Nanobody variants against YjbR

Target, the bacterial putative cytoplasmic protein YjbR: MFFKIGGKIFMLSSELRGVPFINLKSDPQKSLLNQQIYPSIKPGYHMNKKHWISVYPGEEISEALLRDLINDSWNLVVDGLAKRDQKRLRPDSTVNQ

Starting nanobody, numbered sequentially along the chain: EVQLVESGGGVVQPGGSLRLSCAASGSTSSGRITYWYRQAAGIERELIATINWNGPTEYVDSVKGRFTISRDNSENTMYLQMNSLRAEDTGLYYCAADTSRGFIVKHYWGQGTLVTVSS

Co-folded model of the target and the binder:
Amino acid sequence: MFFKIGGKIFMLSSELRGVPFINLKSDPQKSLLNQQIYPSIKPGYHMNKKHWISVYPGEEISEALLRDLINDSWNLVVDGLAKRDQKRLRPDSTVNQ
Amino acid sequence: EVQLVESGGGVVQPGGSLRLSCAASGSTSSGRITYWYRQAAGIERELIATINWNGPTEYVDSVKGRFTISRDNSENTMYLQMNSLRAEDTGLYYCAADTSRGFIVKHYWGQGTLVTVSS
Repeated sequence: MFFKIGGKIFMLSSELRGVPFINLKSDPQKSLLNQQIYPSIKPGYHMNKKHWISVYPGEEISEALLRDLINDSWNLVVDGLAKRDQKRLRPDSTVNQ
Repeated sequence: EVQLVESGGGVVQPGGSLRLSCAASGSTSSGRITYWYRQAAGIERELIATINWNGPTEYVDSVKGRFTISRDNSENTMYLQMNSLRAEDTGLYYCAADTSRGFIVKHYWGQGTLVTVSS
């Protein structure tokens, strides 16, 4: 199942051999760190592995951590949309609003 | 299962204000990202505002400074305060939500509420 904002995927919910997982966009440095700390966080399954992670169920994956990872993915995608939309919709409108 | 019901739409003169509500039922409380979209006749539905559980509020530039999204702490109700309304704000306004409970994630749409800005 795909979750989008502004036509871009920020979260994918799927299953691997009956195990649920969530793909999320992640900063490459944070991605590498999280993969070292959390065994249930792995490089993105069927996604760009530099910019995406796969989060699997595990005791170390708290609700708060999962929410933070979802929020990070959402913010990364939104930040990209704002820059593109600003340039496309209002090329001369550089006033901060 | 979550149901979203918008309300508060109506007819208002330019420069006026409206407050839209989005009531969520059947929801467990945490982990919700809420969106407001609008759709003018003959145009694709566009995102206008969003509020994240732990993230900042975000707005498209055309509504920044005029619209405020918020959430009621004790109820599953989200709001869109619309000030300084213009004719181009006319359209059908939808709320949407992404919810998570553990690894169960869902996306929901409301039915829409009509806003007409006209003299």

All structures and shifts in binding below were predicted by a computational model, not measured.

1. Carrying Trp53Ser, the modelled complex appeared far less stable than that of the starting design, which remained the template. In the binder's CDR2, Trp53 had rested against target Arg67. With serine, the candidate could not be placed reliably on the target, so the loss of that packing was only a possible explanation.

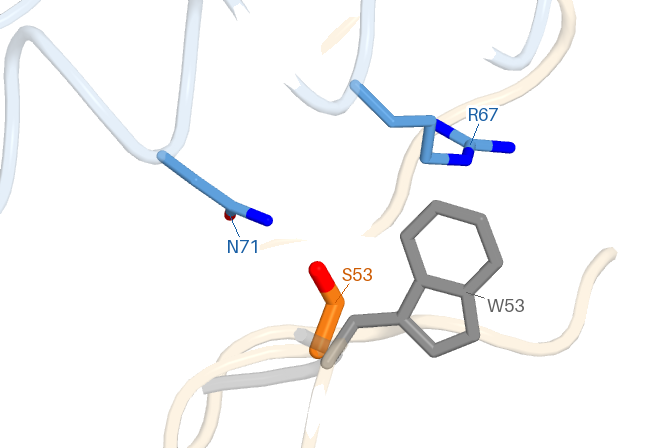
Trp53Ser laid onto the template's pose, with the old side chain in gray, the new one in orange and target Arg67 and Asn71 in blue. These views use one predicted model apiece and draw its polar contacts as dashes; some don't hold up in repeat predictions, and the text doesn't count them.

2. For the Ser100Asn candidate, the predicted verdict was a greatly impaired binder. Ser100, in CDR3, had only grazed target Ile70, and the asparagine version gave no dependable binding geometry. A larger polar group may have been hard to accommodate beside that hydrophobic residue. The template was unchanged.

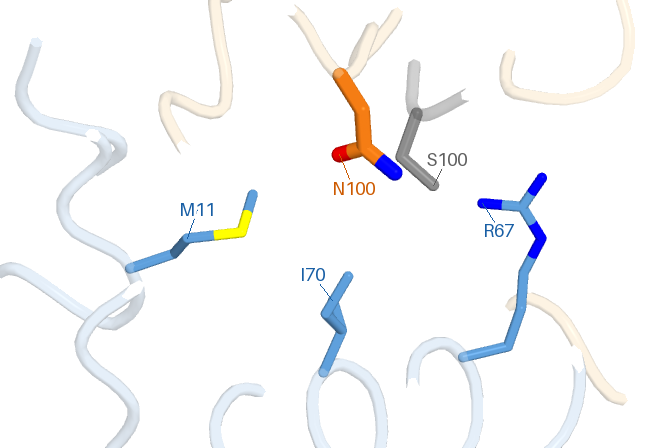
Ser100Asn laid onto the template's pose, near target Met11, Arg67 and Ile70.

3. Under Glu58His/Ser100Leu, predicted affinity went up sharply. In CDR2, Glu58 had lain against target Trp74, whereas His58 met target Val78 and Leu81. Leu100 replaced serine's glancing contact with packing along the target helix at Glu63, Leu66, Arg67 and Ile70. Binder Pro56 also reached target Trp74, while binder Tyr35 lost its hydrogen bond to that residue. Burial of more nonpolar surface plausibly helped, though neither change was tested alone. This candidate became the template.

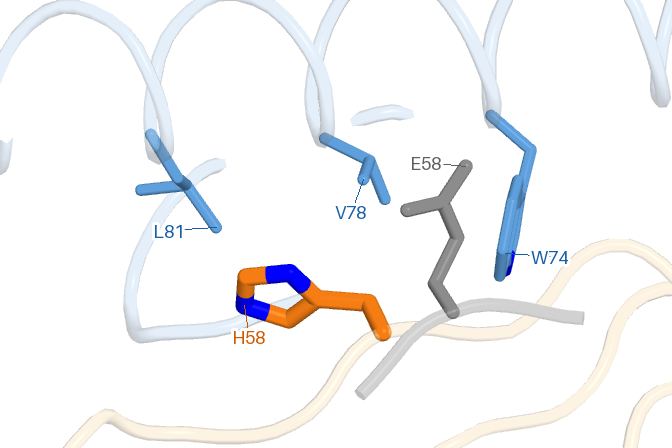
Glu58His with target Trp74, Val78 and Leu81.

4. Per the model, Trp53Gly probably enhanced recognition of the target. The tryptophan's packing against target Arg67 and Ile70 gave way to a backbone hydrogen bond with target Asn71. Binder Thr50, Asn52 and Asn54 gained hydrogen bonds to target Trp74, Asn75 and Asn71, respectively, although CDR3 lost some contacts. Glycine's backbone freedom may have let CDR2 settle against the helix. Small size alone was a doubtful explanation, since serine had fared badly here, albeit in an earlier template. Gly53 was carried forward.

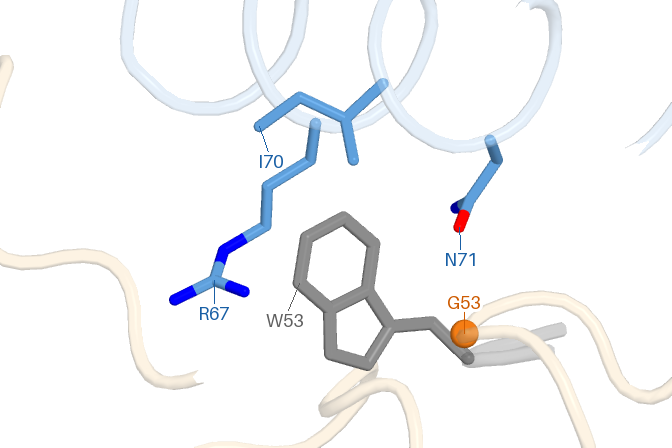
Trp53Gly with target Arg67, Ile70 and Asn71.

5. Placed in the template, Gly53Tyr/Phe103Leu seemed unfavorable to predicted binding. Tyr53 lay against target Arg67, Ile70 and Asn71 but lacked glycine's backbone hydrogen bond. In CDR3, Leu103 stayed in the hydrophobic pocket formed by target Pro20, Tyr56, Pro57 and Leu66, exchanging target Ile61 for Ile22 and Val55. Either a less adaptable CDR2 or the missing aromatic ring at position 103 could have been responsible. Neither change was kept.

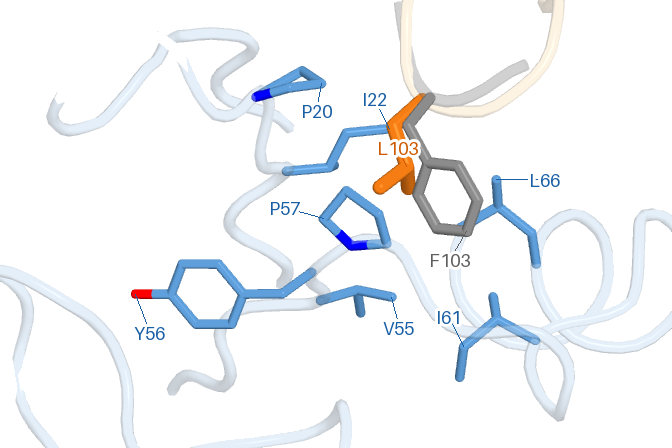
Phe103Leu among target Pro20, Ile22, Val55, Tyr56, Pro57, Ile61 and Leu66.

6. Ile33Met/Pro56Arg yielded a binder predicted to grip the target far less firmly than the template did. In CDR1, Met33 kept isoleucine's contacts with target Phe10 and Trp74 and added target Ile70 and Asn71. In CDR2, Arg56 retained proline's contact with target Trp74, reached target Val78, and formed a hydrogen bond and a salt bridge with target Asn75 and Asp79, respectively. Binder Thr50, Asn52 and His107 each lost an interaction, but the contacts did not readily explain so large a drop. The template stood.

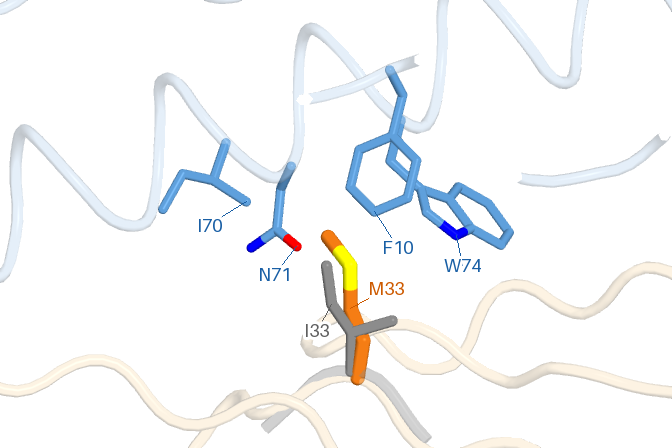
Ile33Met with target Phe10, Ile70, Asn71 and Trp74.

7. With Asp98Trp/Val105Thr, the computed complex appeared much less stable than the template's. Both original CDR3 residues had touched target Phe3. Val105 had also packed against Met11, Ser13 and Ile22 in the target's strands, with a backbone hydrogen bond to that serine. No reliable pose emerged for the candidate. Crowding by tryptophan or a hydroxyl on a largely nonpolar surface might have been the cause, and both changes were dropped.

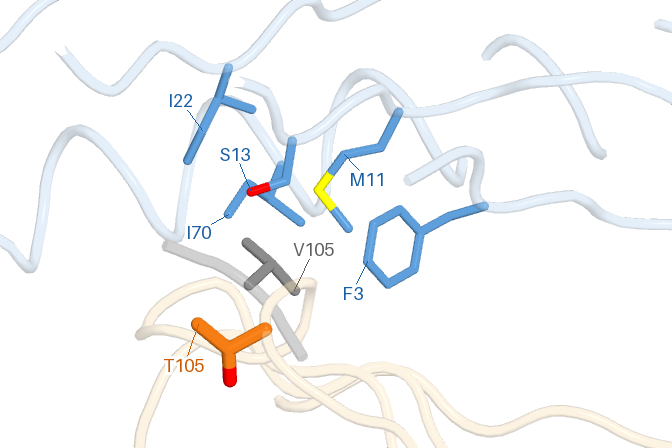
Val105Thr laid onto the template's pose, near target Phe3, Met11, Ser13, Ile22 and Ile70.

8. The computed verdict on His107Phe was a severely impaired binder. His107, in CDR3, had leaned on target Phe3, and with phenylalanine the model found no convincing placement for the nanobody. An aromatic ring was evidently not enough, suggesting that histidine's polarity or smaller size mattered. The template kept His107.

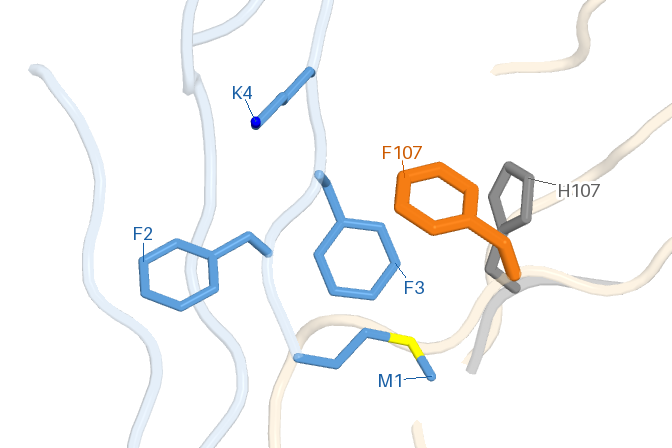
His107Phe laid onto the template's pose, beside target Met1, Phe2, Phe3 and Lys4.

9. Under Gly31Ile/Arg32Ile, modelled affinity rose. In CDR1, Gly31 had only brushed target Arg67, and neither Arg32 nor the new Ile31 held a lasting contact. Ile32, however, packed against target Arg67 and Ile70 and hydrogen-bonded to that arginine through its backbone. Binder Asn52 switched its hydrogen bonding from target Asn75 to target Arg67 and Asn71. Replacing a positive charge near the target's arginine with a nonpolar group may have helped, although the two changes were not separated. Both entered the template.

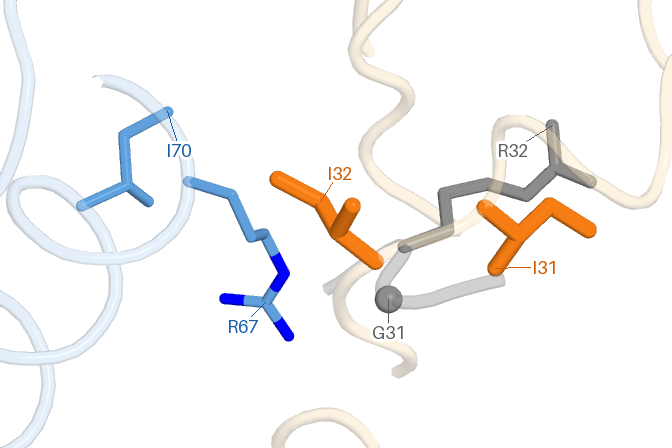
Gly31Ile/Arg32Ile with target Arg67 and Ile70.

10. According to the model, Ile33Trp/Asn52His probably impaired recognition severely. Trp33 kept the contacts with target Phe10 and Trp74 and added target Ile70. His52 still touched target Trp74 but lacked asparagine's hydrogen bonds to target Arg67 and Asn71. Binder Ile32 also lost its backbone bond and its contact with target Ile70. The bulkier rings may have disturbed the fit of both loops along the helix. The candidate was set aside.

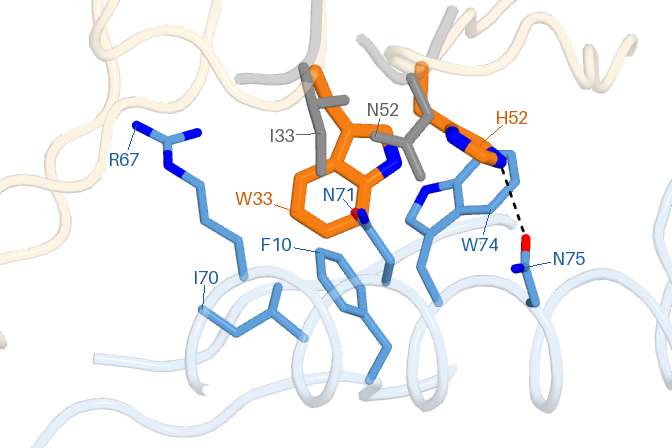
Ile33Trp/Asn52His with target Phe10, Arg67, Ile70, Asn71, Trp74 and Asn75.

11. In the template, Tyr35Met/Phe103Leu seemed unfavorable to computed binding. Tyr35, in CDR1, had lightly touched target Lys4, Ile5 and Phe10, whereas Met35 made no persistent contact. Leu103 kept phenylalanine's pocket contacts except for target Phe21. Leucine had now appeared in two poorer candidates, which hinted that the larger ring filled the pocket better, but each time another change had accompanied it. The template was retained.

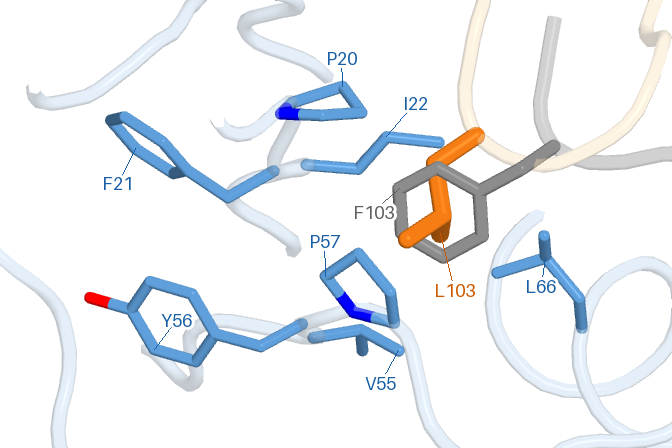
Phe103Leu among target Pro20, Phe21, Ile22, Val55, Tyr56, Pro57 and Leu66.

12. Ile32Leu/Leu100Val gave a binder expected to hold the target about as firmly as the template did. Leu32 kept the packing against target Arg67 and Ile70 and added target Asn71, but lost the backbone hydrogen bond. The shorter Val100 retained target Arg67 and Ile70 while giving up target Glu63 and Leu66. Binder Asn52 traded its hydrogen bonds for one to target Asn75, and the backbones of binder Ser29 and Ser30 bonded to target Arg67. These new bonds and the preserved nonpolar character may have offset the losses. The template was not replaced.

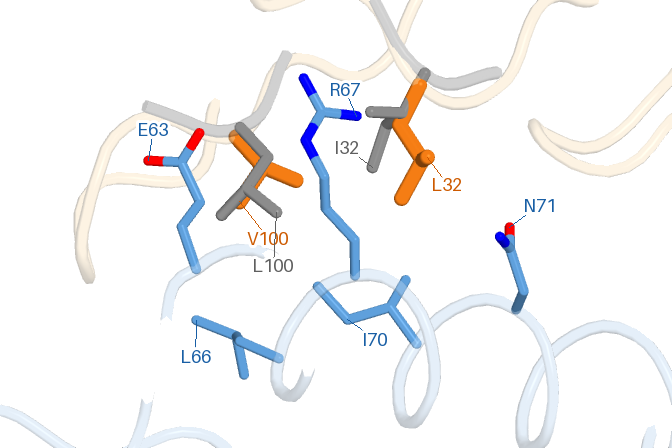
Ile32Leu/Leu100Val with target Glu63, Leu66, Arg67, Ile70 and Asn71.

13. Carrying Tyr35Met/Asn52Phe, the predicted complex appeared less stable than the template's. Met35 again lacked tyrosine's light contacts. Phe52 lay against target Ile70, Asn71 and Trp74, but its ring could not reproduce asparagine's hydrogen bonds to target Arg67 and Asn71. Extra packing may have been a poor substitute at this polar spot, though Met35 could also have contributed. Neither change went forward.

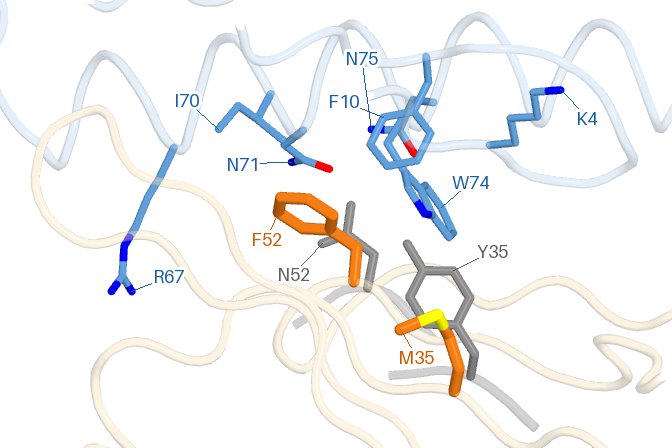
Tyr35Met/Asn52Phe with target Lys4, Phe10, Arg67, Ile70, Asn71, Trp74 and Asn75.

14. For Ile32Tyr/Phe103Tyr, the model's verdict was a much poorer binder. Tyr32 preserved the packing against target Arg67 and Ile70 without the backbone hydrogen bond. Tyr103 stayed in the pocket and gained a hydrogen bond to the backbone of target Tyr56, but lost target Phe21. Binder Leu100 also lost contact with target Glu63 and Arg67. The cost of burying a hydroxyl, or the added bulk in CDR1, may have outweighed the new bond. The template stood.

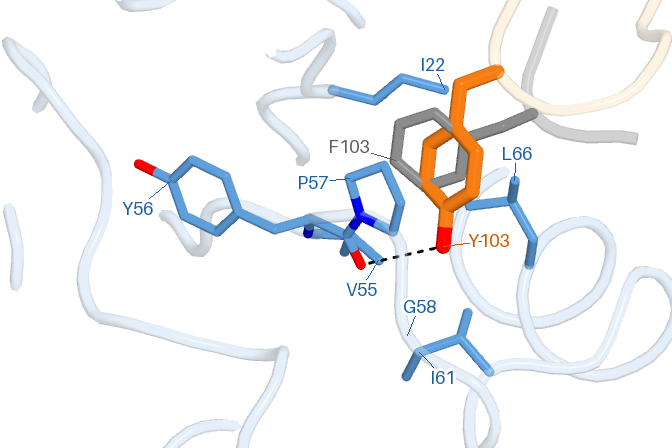
Phe103Tyr among target Ile22, Val55, Tyr56, Pro57, Gly58, Ile61 and Leu66.

15. Under Thr50Ile/Gly102Lys, predicted affinity fell steeply. In CDR2, Thr50 had rested on target Trp74, whereas Ile50 met target Ile5. In CDR3, Gly102 had made a backbone hydrogen bond to target Glu63. Lys102 lost it, formed no salt bridge in exchange and merely skimmed target Pro20. That bond had also vanished in candidate 4, which improved, so an altered loop shape or reduced packing on target Trp74 seemed a likelier cause. Both changes were discarded.

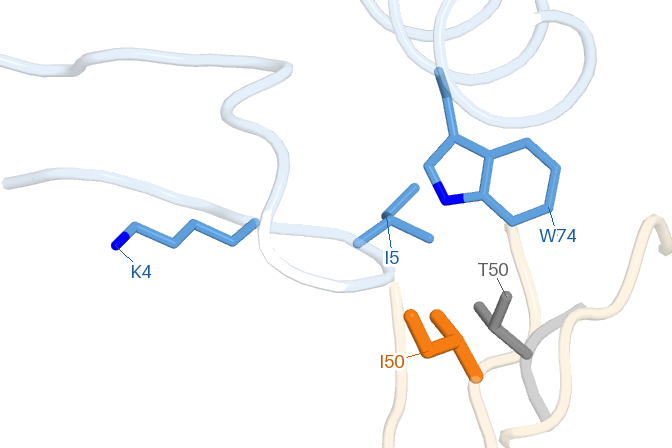
Thr50Ile with target Lys4, Ile5 and Trp74.

16. Per the model, Asn52Thr/His58Ile probably weakened recognition greatly. Thr52 kept the contact with target Trp74 but not the hydrogen bonds to target Arg67 and Asn71. Ile58 retained target Val78 and exchanged target Leu81 for Trp74 and Leu89. The nanobody also shifted on the target, so the loss could not be traced to either site alone. The template was unchanged.

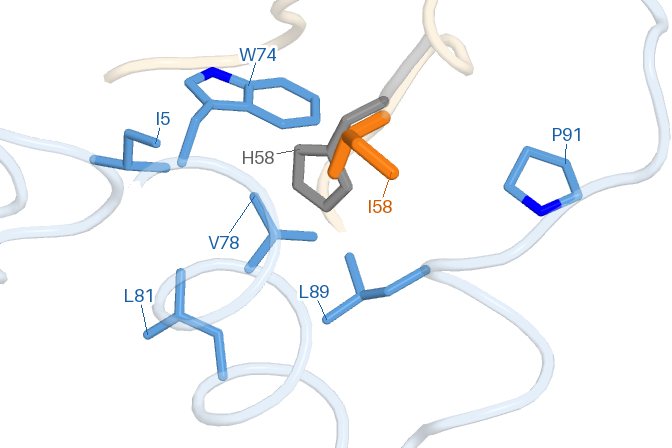
His58Ile with target Ile5, Trp74, Val78, Leu81, Leu89 and Pro91.

The best design overall was candidate 9, which carried Gly31Ile/Arg32Ile/Trp53Gly/Glu58His/Ser100Leu relative to the start. It was predicted to bind far better than the starting nanobody, and its interface was modelled with confidence.

Final sequence: EVQLVESGGGVVQPGGSLRLSCAASGSTSSIIITYWYRQAAGIERELIATINGNGPTHYVDSVKGRFTISRDNSENTMYLQMNSLRAEDTGLYYCAADTLRGFIVKHYWGQGTLVTVSS

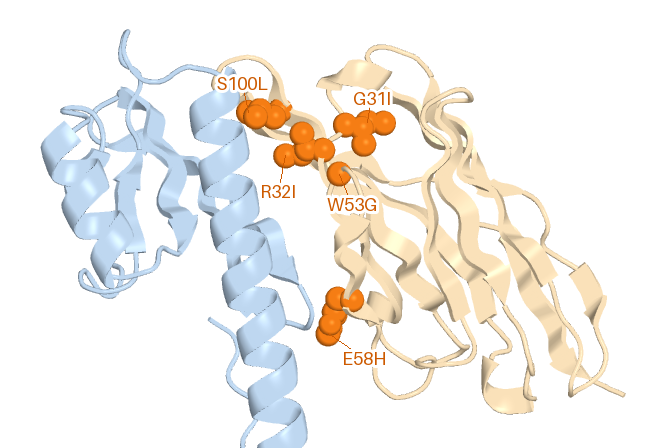
The whole final complex, with the target in pale blue, the binder in pale orange and the side chains that differ from the start as orange spheres.

Taken together, the predictions favored a binder that covered the target helix from Glu63 to Trp74 with medium-sized aliphatic side chains: Ile32, Ile33 and Leu100, with the Leu32/Val100 pair about equivalent. In CDR2 they favored a flexible Gly53, a hydrogen-bonding Asn52 facing target Arg67 and Asn71, compact Thr50 and Pro56 against target Trp74, and His58 beside target Val78 and Leu81. In CDR3 they favored keeping Gly102, Phe103 in the hydrophobic pocket, and Val105 and His107 on the strand surface around target Phe3.

As single changes, asparagine at binder position 100, serine at 53 and phenylalanine at 107 were strongly disfavored. Paired changes argued, less specifically, against bulky rings at 32, 33 and 98, long positive side chains at 56 and 102, and replacing Tyr35, Asn52 or Phe103. An added salt bridge or hydrogen bond did not ensure better predicted binding, so each was best weighed against what the neighboring binder residues lost.